Side-chain changes in a minibinder against a Phytophthora centrosomin-motif protein

The target, possibly a single domain of the centrosomin N-terminal motif 1 domain-containing protein of Phytophthora parasitica, is: MRIHFLEEQLIRLNNGDTVFGSEELQVEVAQLRSALGERDQLLAEQDAAMNRATQAIDMLKEQLREAEQTRRSVLRTNDVEAVRAELESVVQKSTRRARELQDKHGYRGEVKGT

The starting binder, 77 residues long, is: SDDDKAFKEFLKFIKKLKKKFKKAIDKGDKKGIAKGLFIFYLIDRFAEKALESDEPVSADALKEFMKAINKVQKKLA

The two are predicted to dock like this:
């Protein structure tokens, strides 16, 4: 009689069925599943952060490459007036964008000194 | 706020660089002009990317950028 009950429980366990009278085991399985889900979420968040960091590094590398290419082009040219004009243009554009950034994000610090 | 203060420092930093490279332009210093283009290209790209974002640039990001520009200036010297 006891052997029949145990055999039935083993069959149910093997089939993935609930083992009768094992309340503590069911709680432990639920806790383990919850912990695995939390770990999987943390791993996914770490992977996403690594991908964002990789993309940021690649973008910075491209910007540095472009800036160096510009510098080398200037050093090769004999047209000093053209490179002077280019520098003045970039300076004016950078200044304008910095002021636009101030206006867009509402940085307080534009106290007139007229 | 710390962000407002750091942004004011950023504007002052740009103003100082403008004065420095204006001297290179006036002297016809081609090496200085090339350095200025490198620096302001990076500043322009930083500002462009910051404008594309919906989030304000933090004080820490502004300070780290200015540090990076200072390091670049030393390497190009």
């Amino acid at each position: 009689m006891r052997i029949h009950f145990l055999e039935e429980q083993l069959i149910r366990l093997n089939n993935g069925d609930t083992v009768f009278g094992s309340e503590e085991l069911q709680v432990e399985v639920a806790q383990l599943r919850s912990a695995l889900g939390e770990r999987d979420q943390l791993l996914a968040e770490q992977d996403a952060a690594m991908n964002r960091a990789t993309q940021a590094i690649d973008m910075l590398k491209e910007q540095l490459r472009e800036a160096e290419q510009t510098r080398r082009s200037v050093l090769r040219t004999n047209d000093v007036e053209a490179v002077r004009a280019e520098l003045e243009s970039v300076v004016q554009k950078s200044t304008r964008r910095a002021r636009e950034l101030q206006d867009k994000h509402g940085y307080r610090g534009e106290v007139k000194g007229t | 706020s710390d962000d407002d203060k750091a942004f004011k420092e950023f504007l002052k930093f740009i103003k100082k660089l403008k004065k420095k490279f204006k001297k290179a332009i006036d002297k016809g210093d081609k090496k200085g002009i090339a350095k200025g283009l490198f620096i302001f290209y990076l500043i322009d790209r930083f500002a462009e990317k910051a404008l594309e974002s919906d989030e304000p640039v933090s004080a820490d990001a502004l300070k780290e950028f200015m540090k990076a520009i200072n390091k670049v200036q030393k390497k190009l010297a």

All structures and binding effects here come from computation, and none is an experimental observation.

The site runs along the target's helices from about L60 to H105 and into the loop beyond. Of the binder's three helices, the second does most of the touching, meeting both hydrophobic target residues (V74, L87, L101) and charged ones (E66, R71, K93, R97). Each mutant is built on and compared with the incumbent, the best design so far.

1. I43H, E55R and P56H come together. Binder I43, in helix 2, grazes target S94; in the following loop, E55 skims target H105 and P56 rests on it. The mutant is less likely to bind, by the model, and is dropped. H43 hydrogen-bonds to S94, the R55 backbone bonds to H105, and H56 also reaches target Y107. But target R97 loses its packing with binder D44 and E48 and its salt bridge to E48, which may outweigh those gains.

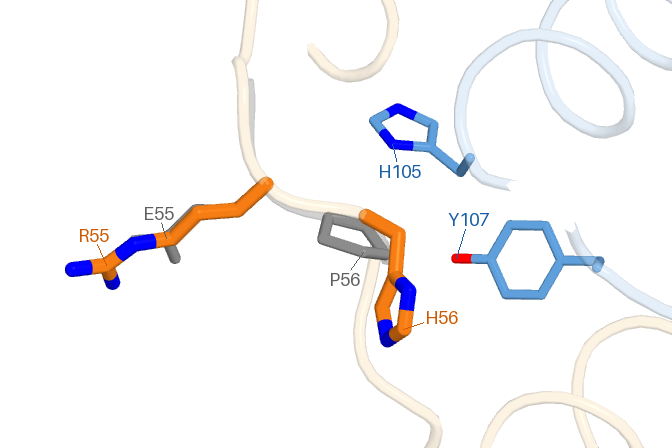
P56H and E55R beside target H105 and Y107, with old side chains gray, new ones orange and target residues blue. The close-ups each come from a single predicted structure, whose polar contacts are dashed; the text goes by what most predictions agree on, which may be fewer bonds.

2. K31A, E48Q and V57L alter a lysine brushing target L75, the glutamate paired with target R97, and a loop valine whose backbone bonds to target Y107. The set is predicted to be harmless but no help, so the start remains the incumbent. The backbone bond survives, and Q48 still lies against R97 without the salt bridge, suggesting that this charge pair is dispensable.

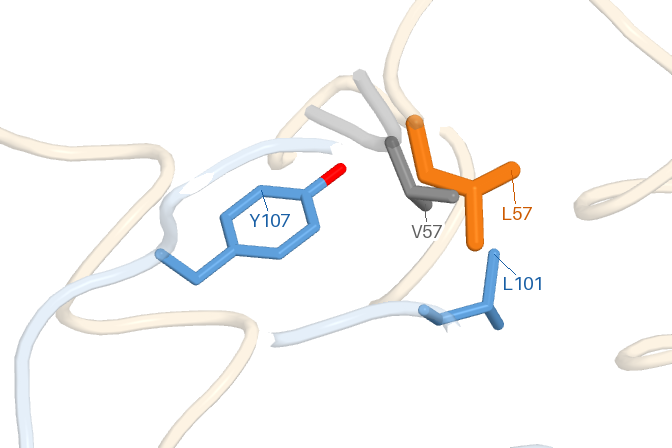
V57L with target L101 and Y107.

3. Next are L11I, F38V and D44P. Binder L11 sits on target A98, F38 covers target L64, A67, E68 and R71, and D44 pairs with target K93 and R97. The combination is predicted to be harmful and is discarded. I11 hardly reaches A98, V38 keeps only A67 and R71, and P44 forms neither salt bridge. Lost packing, lost charge or a proline straining helix 2 could each be responsible.

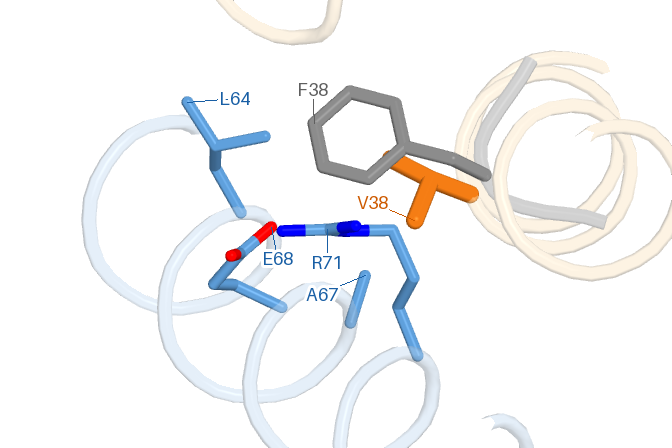
F38V with target L64, A67, E68 and R71.

4. K8A, E52Q and D54S involve K8, which has no stable partner, and two acids glancing off target K104, with D54 also near target H105. By the model, binding is about as likely as before, and the incumbent stands. The replacements scarcely engage the target either, which probably explains the indifference.

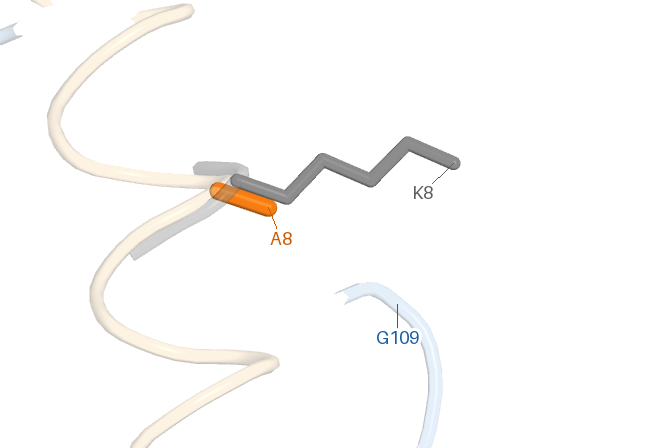
K8A near target G109.

5. K8L revisits that helix 1 position, along with L42K and A50G in helix 2. Binder L42 lies against target Q63, L64 and A67, and A50 against target L101. This mutant is more likely to bind, by the model, and becomes the incumbent. K42 trades the leucine's packing for a salt bridge to target E66, the G50 backbone bonds to target H105, and L8 has no lasting contact. Giving E66 a complementary charge is a plausible reason, but no change is tested alone.

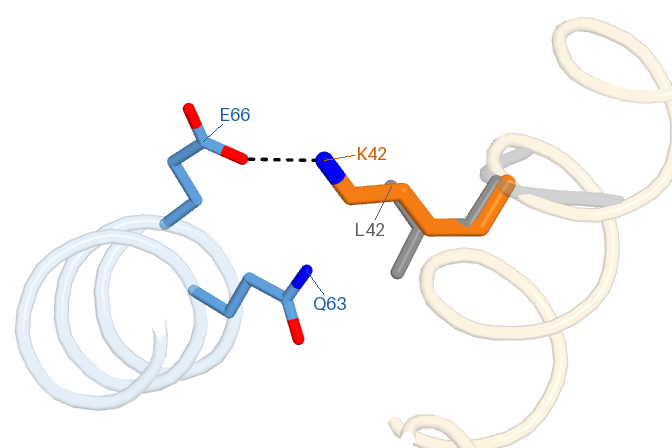
L42K with target Q63 and E66, the old binder superimposed on the new pose.

6. E55S shortens the loop glutamate at the edge of target H105. The change is predicted to be harmless, with no gain, and is not kept. Serine is just as loosely engaged, so the acid seems to contribute little.

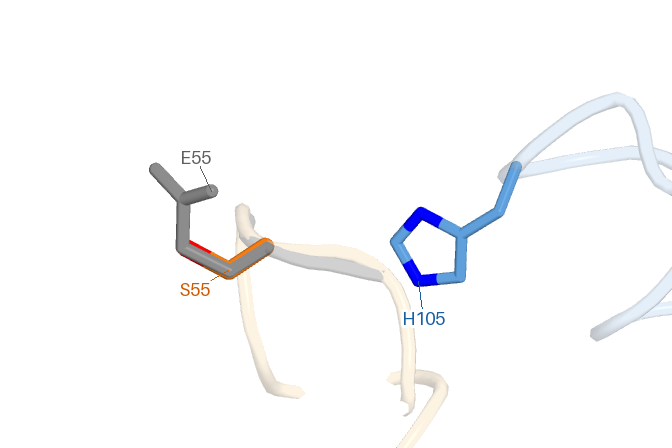
E55S beside target H105.

7. D44N removes the charge that pairs with target K93 and R97. The model finds binding neither more nor less likely, and D44 stays. Asparagine still lies against both and hydrogen-bonds to R97, so a neutral polar group of the same size can apparently substitute.

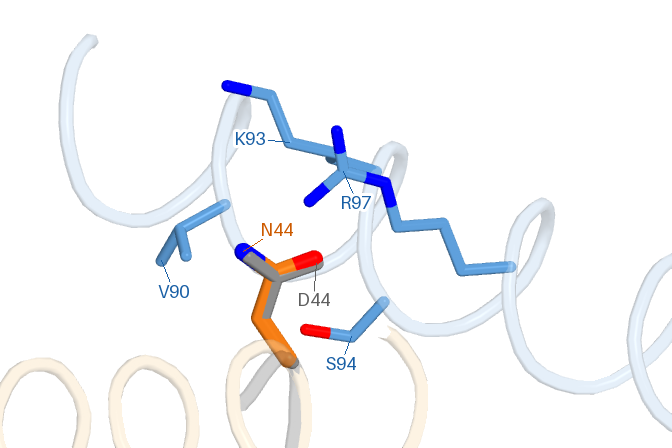
D44N among target V90, K93, S94 and R97.

8. V57P replaces the valine that now touches target L101 as well as bonding to target Y107 through its backbone. Predicted to be neutral, it is left behind. Proline keeps both contacts and also leans on Y107. Since proline has no amide hydrogen, the bond presumably uses its carbonyl.

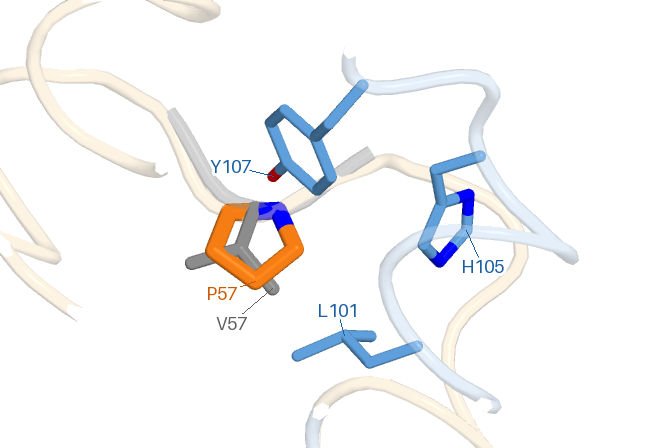
V57P with target L101, H105 and Y107.

9. Y41R, D44N and A47L all fall in helix 2. Binder Y41 bonds to target E86 and touches V90, D44 bridges target K93 and R97, and A47 meets R97. The predicted likelihood of binding is about the same, and the incumbent holds. R41 forms a salt bridge with E86, N44 bonds to target V90, S94 and R97, and L47 spreads onto target S94 and A98. The new interactions may simply replace what is given up.

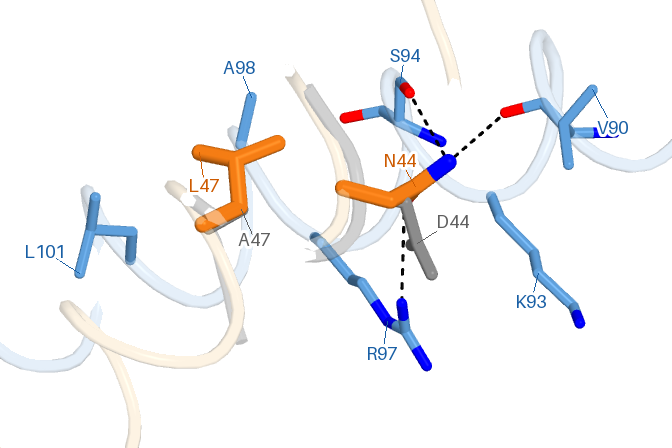
D44N and A47L with target K93, S94, R97 and A98.

10. E48D trims the acid paired with target R97. This is predicted to be merely harmless, so E48 remains. Aspartate preserves the packing and the salt bridge, probably because the flexible arginine accommodates either length.

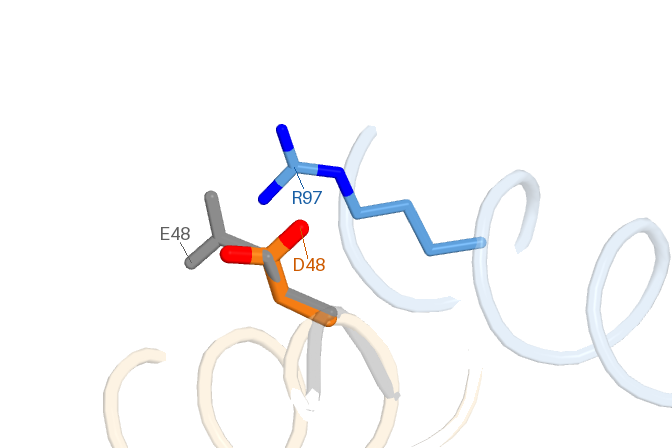
E48D beside target R97.

11. V57W puts a large aromatic in place of the valine adjoining target L101 and Y107. By the model, it makes little difference and is not adopted. W57 gives up L101 but retains the backbone bond to Y107, which seems indifferent to the side chain.

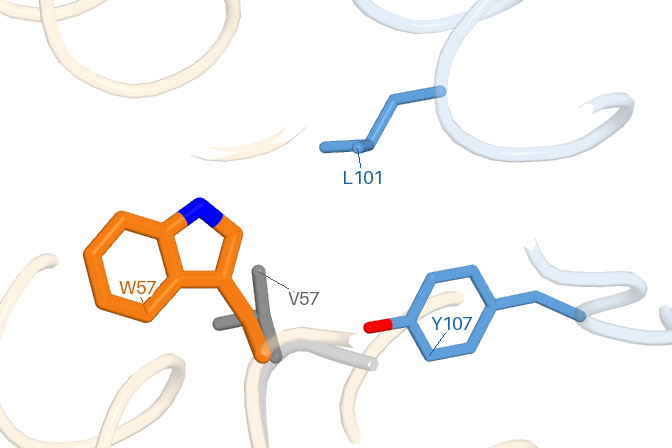
V57W with target L101 and Y107.

12. D4E lengthens a helix 1 acid that touches target R108 and bonds to its backbone. The predicted effect is neutral, leaving the incumbent in place. E4 keeps that bond and lies against target Y107. Binder K15 and K18 pick up the target's tail while V57 loses its bond to Y107, perhaps an even exchange.

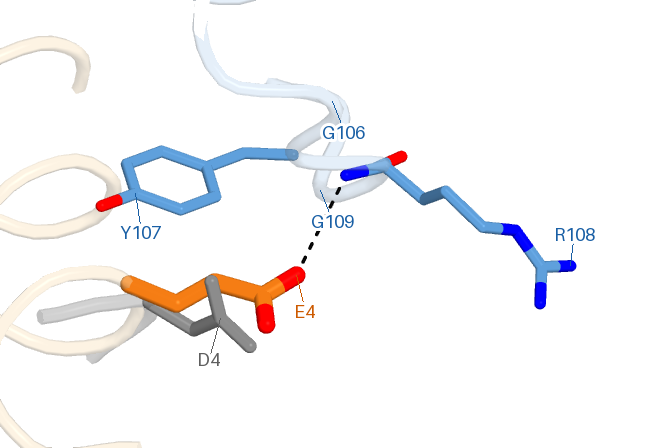
D4E along target G106, Y107, R108 and G109.

13. E48D and V57P return, at the contacts with target R97 and with L101 and Y107, joined by K75A, whose helix 3 lysine rests on target L64. Together they are predicted to be harmless without helping, and none is retained. D48 and P57 behave as they do singly, and A75 still reaches L64, so the long lysine appears unnecessary.

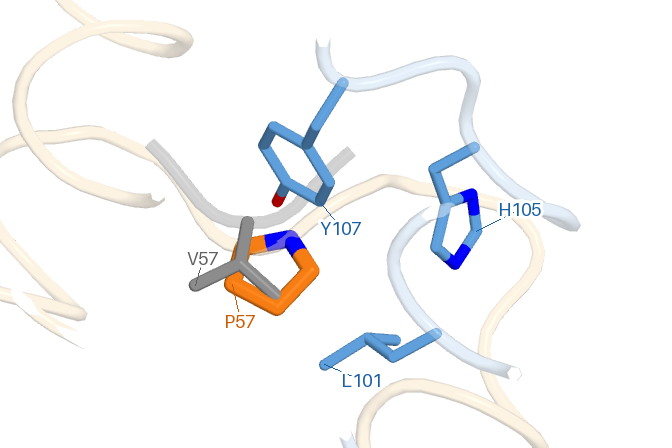
V57P beside target L101, H105 and Y107.

14. I25L changes the branching of a helix 1 residue nestled against target R84, L87 and E88. Binding is about equally likely, by the model, and I25 stays. Leucine meets the same partners, suggesting that either aliphatic shape fits.

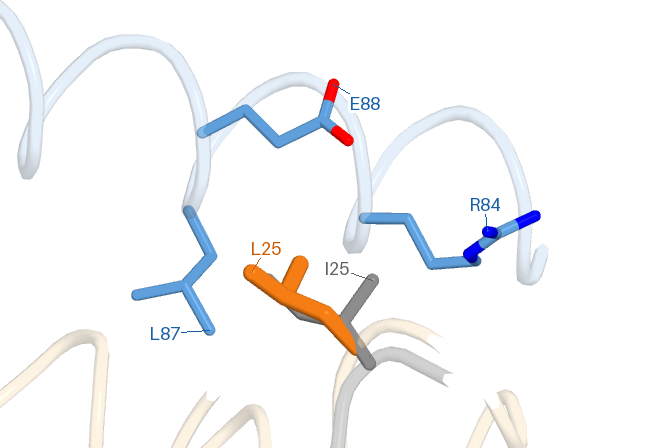
I25L with target R84, L87 and E88.

15. K35D reverses the charge of a helix 2 lysine with no persistent target contact. The change is predicted to be helpful, and this mutant takes over as incumbent. D35 forms a salt bridge with target R71, which also gains packing from binder K31 and a bond to the backbone of binder L76. With K31 already placing positive charge near that arginine, an acid probably suits the neighborhood better than another lysine.

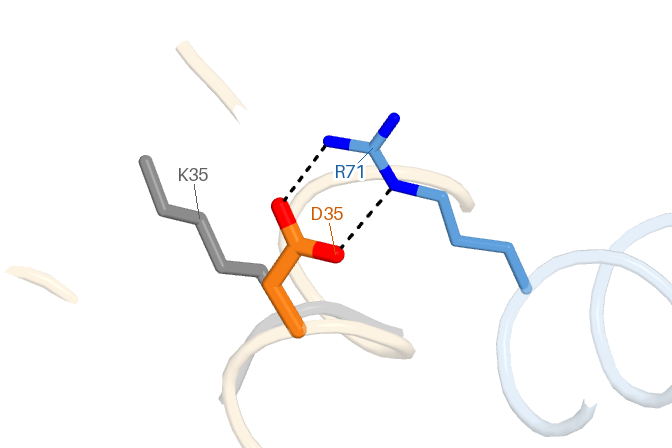
K35D beside target R71.

16. K27W, D44E and L76Y span the three helices. Binder K27 brushes target R84, D44 pairs with target K93 and R97, and L76 rests on target A67 and R71. The model rates the mutant less likely to bind, and it is set aside. W27 stays marginal, E44 keeps K93 but loses R97, and Y76 swaps the backbone bond to R71 for a bond to the backbone of target E68. A loosened hold on either arginine could explain this, though the changes cannot be separated.

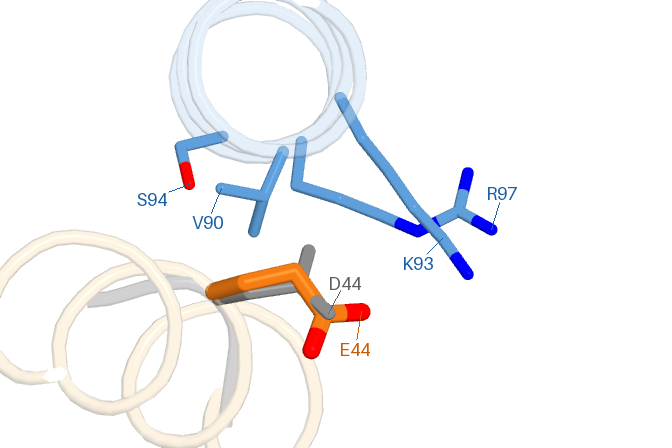
D44E among target V90, K93, S94 and R97.

17. L51W enlarges the leucine lying across target R97, E100, L101 and K104. It is predicted to be harmless but brings no advantage, so L51 stays. Tryptophan loses R97 yet keeps the rest, including the backbone bond to K104, which apparently suffices.

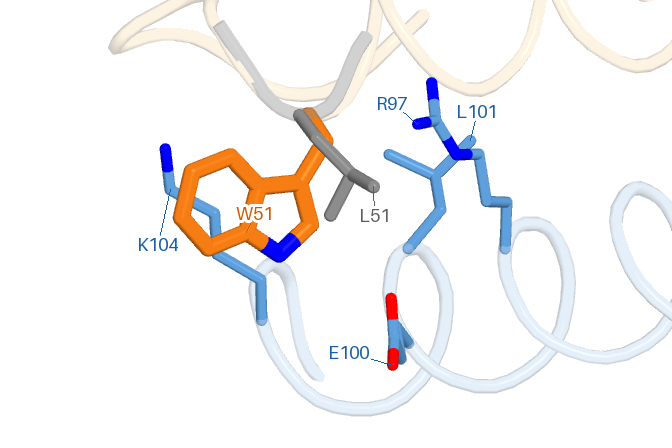
L51W with target R97, E100, L101 and K104.

The best design is mutant 15, carrying K8L, L42K, A50G and K35D. It is far more likely to bind than the start, by the model, and its interface is predicted with confidence. Its sequence is: SDDDKAFLEFLKFIKKLKKKFKKAIDKGDKKGIADGLFIFYKIDRFAEKGLESDEPVSADALKEFMKAINKVQKKLA

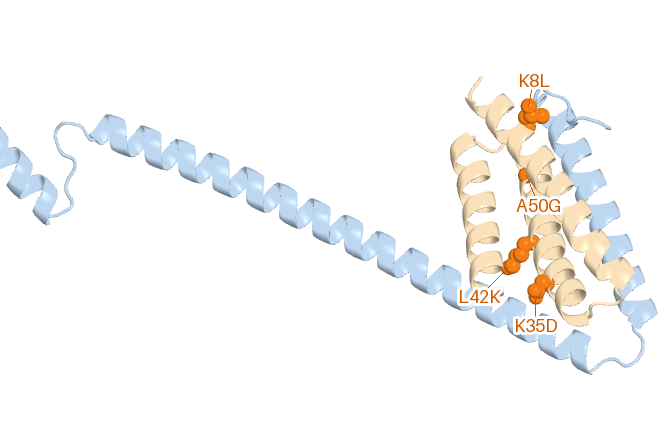
The whole final complex, with the target pale blue, the binder pale orange and side chains that differ from the start as orange spheres.

The predictions favor complementary charges along binder helix 2: an acid at 35 facing target R71, the only helpful change tested alone, and probably a lysine at 42 facing target E66. Position 44 suits a short polar residue, aspartate or asparagine, that reaches both target K93 and R97.

Hydrophobic side chains carry much of the remaining modelled interface, though most are never varied alone. Binder F7 and L51 cover target L101; I25, I33 and L37 surround target L87; F38 lies on target A67; and F40 meets target V90 and V91. The binder loop holds target K104 and Y107 partly through its backbone, and position 57 tolerates varied side chains without predicted gain.

The predictions argue against combinations that loosen position 44's contact with target R97, a feature of every mutant predicted to be harmful. They also suggest caution with a mid-helix proline, a smaller residue at 38 or tyrosine at 76, although each appears only alongside other changes.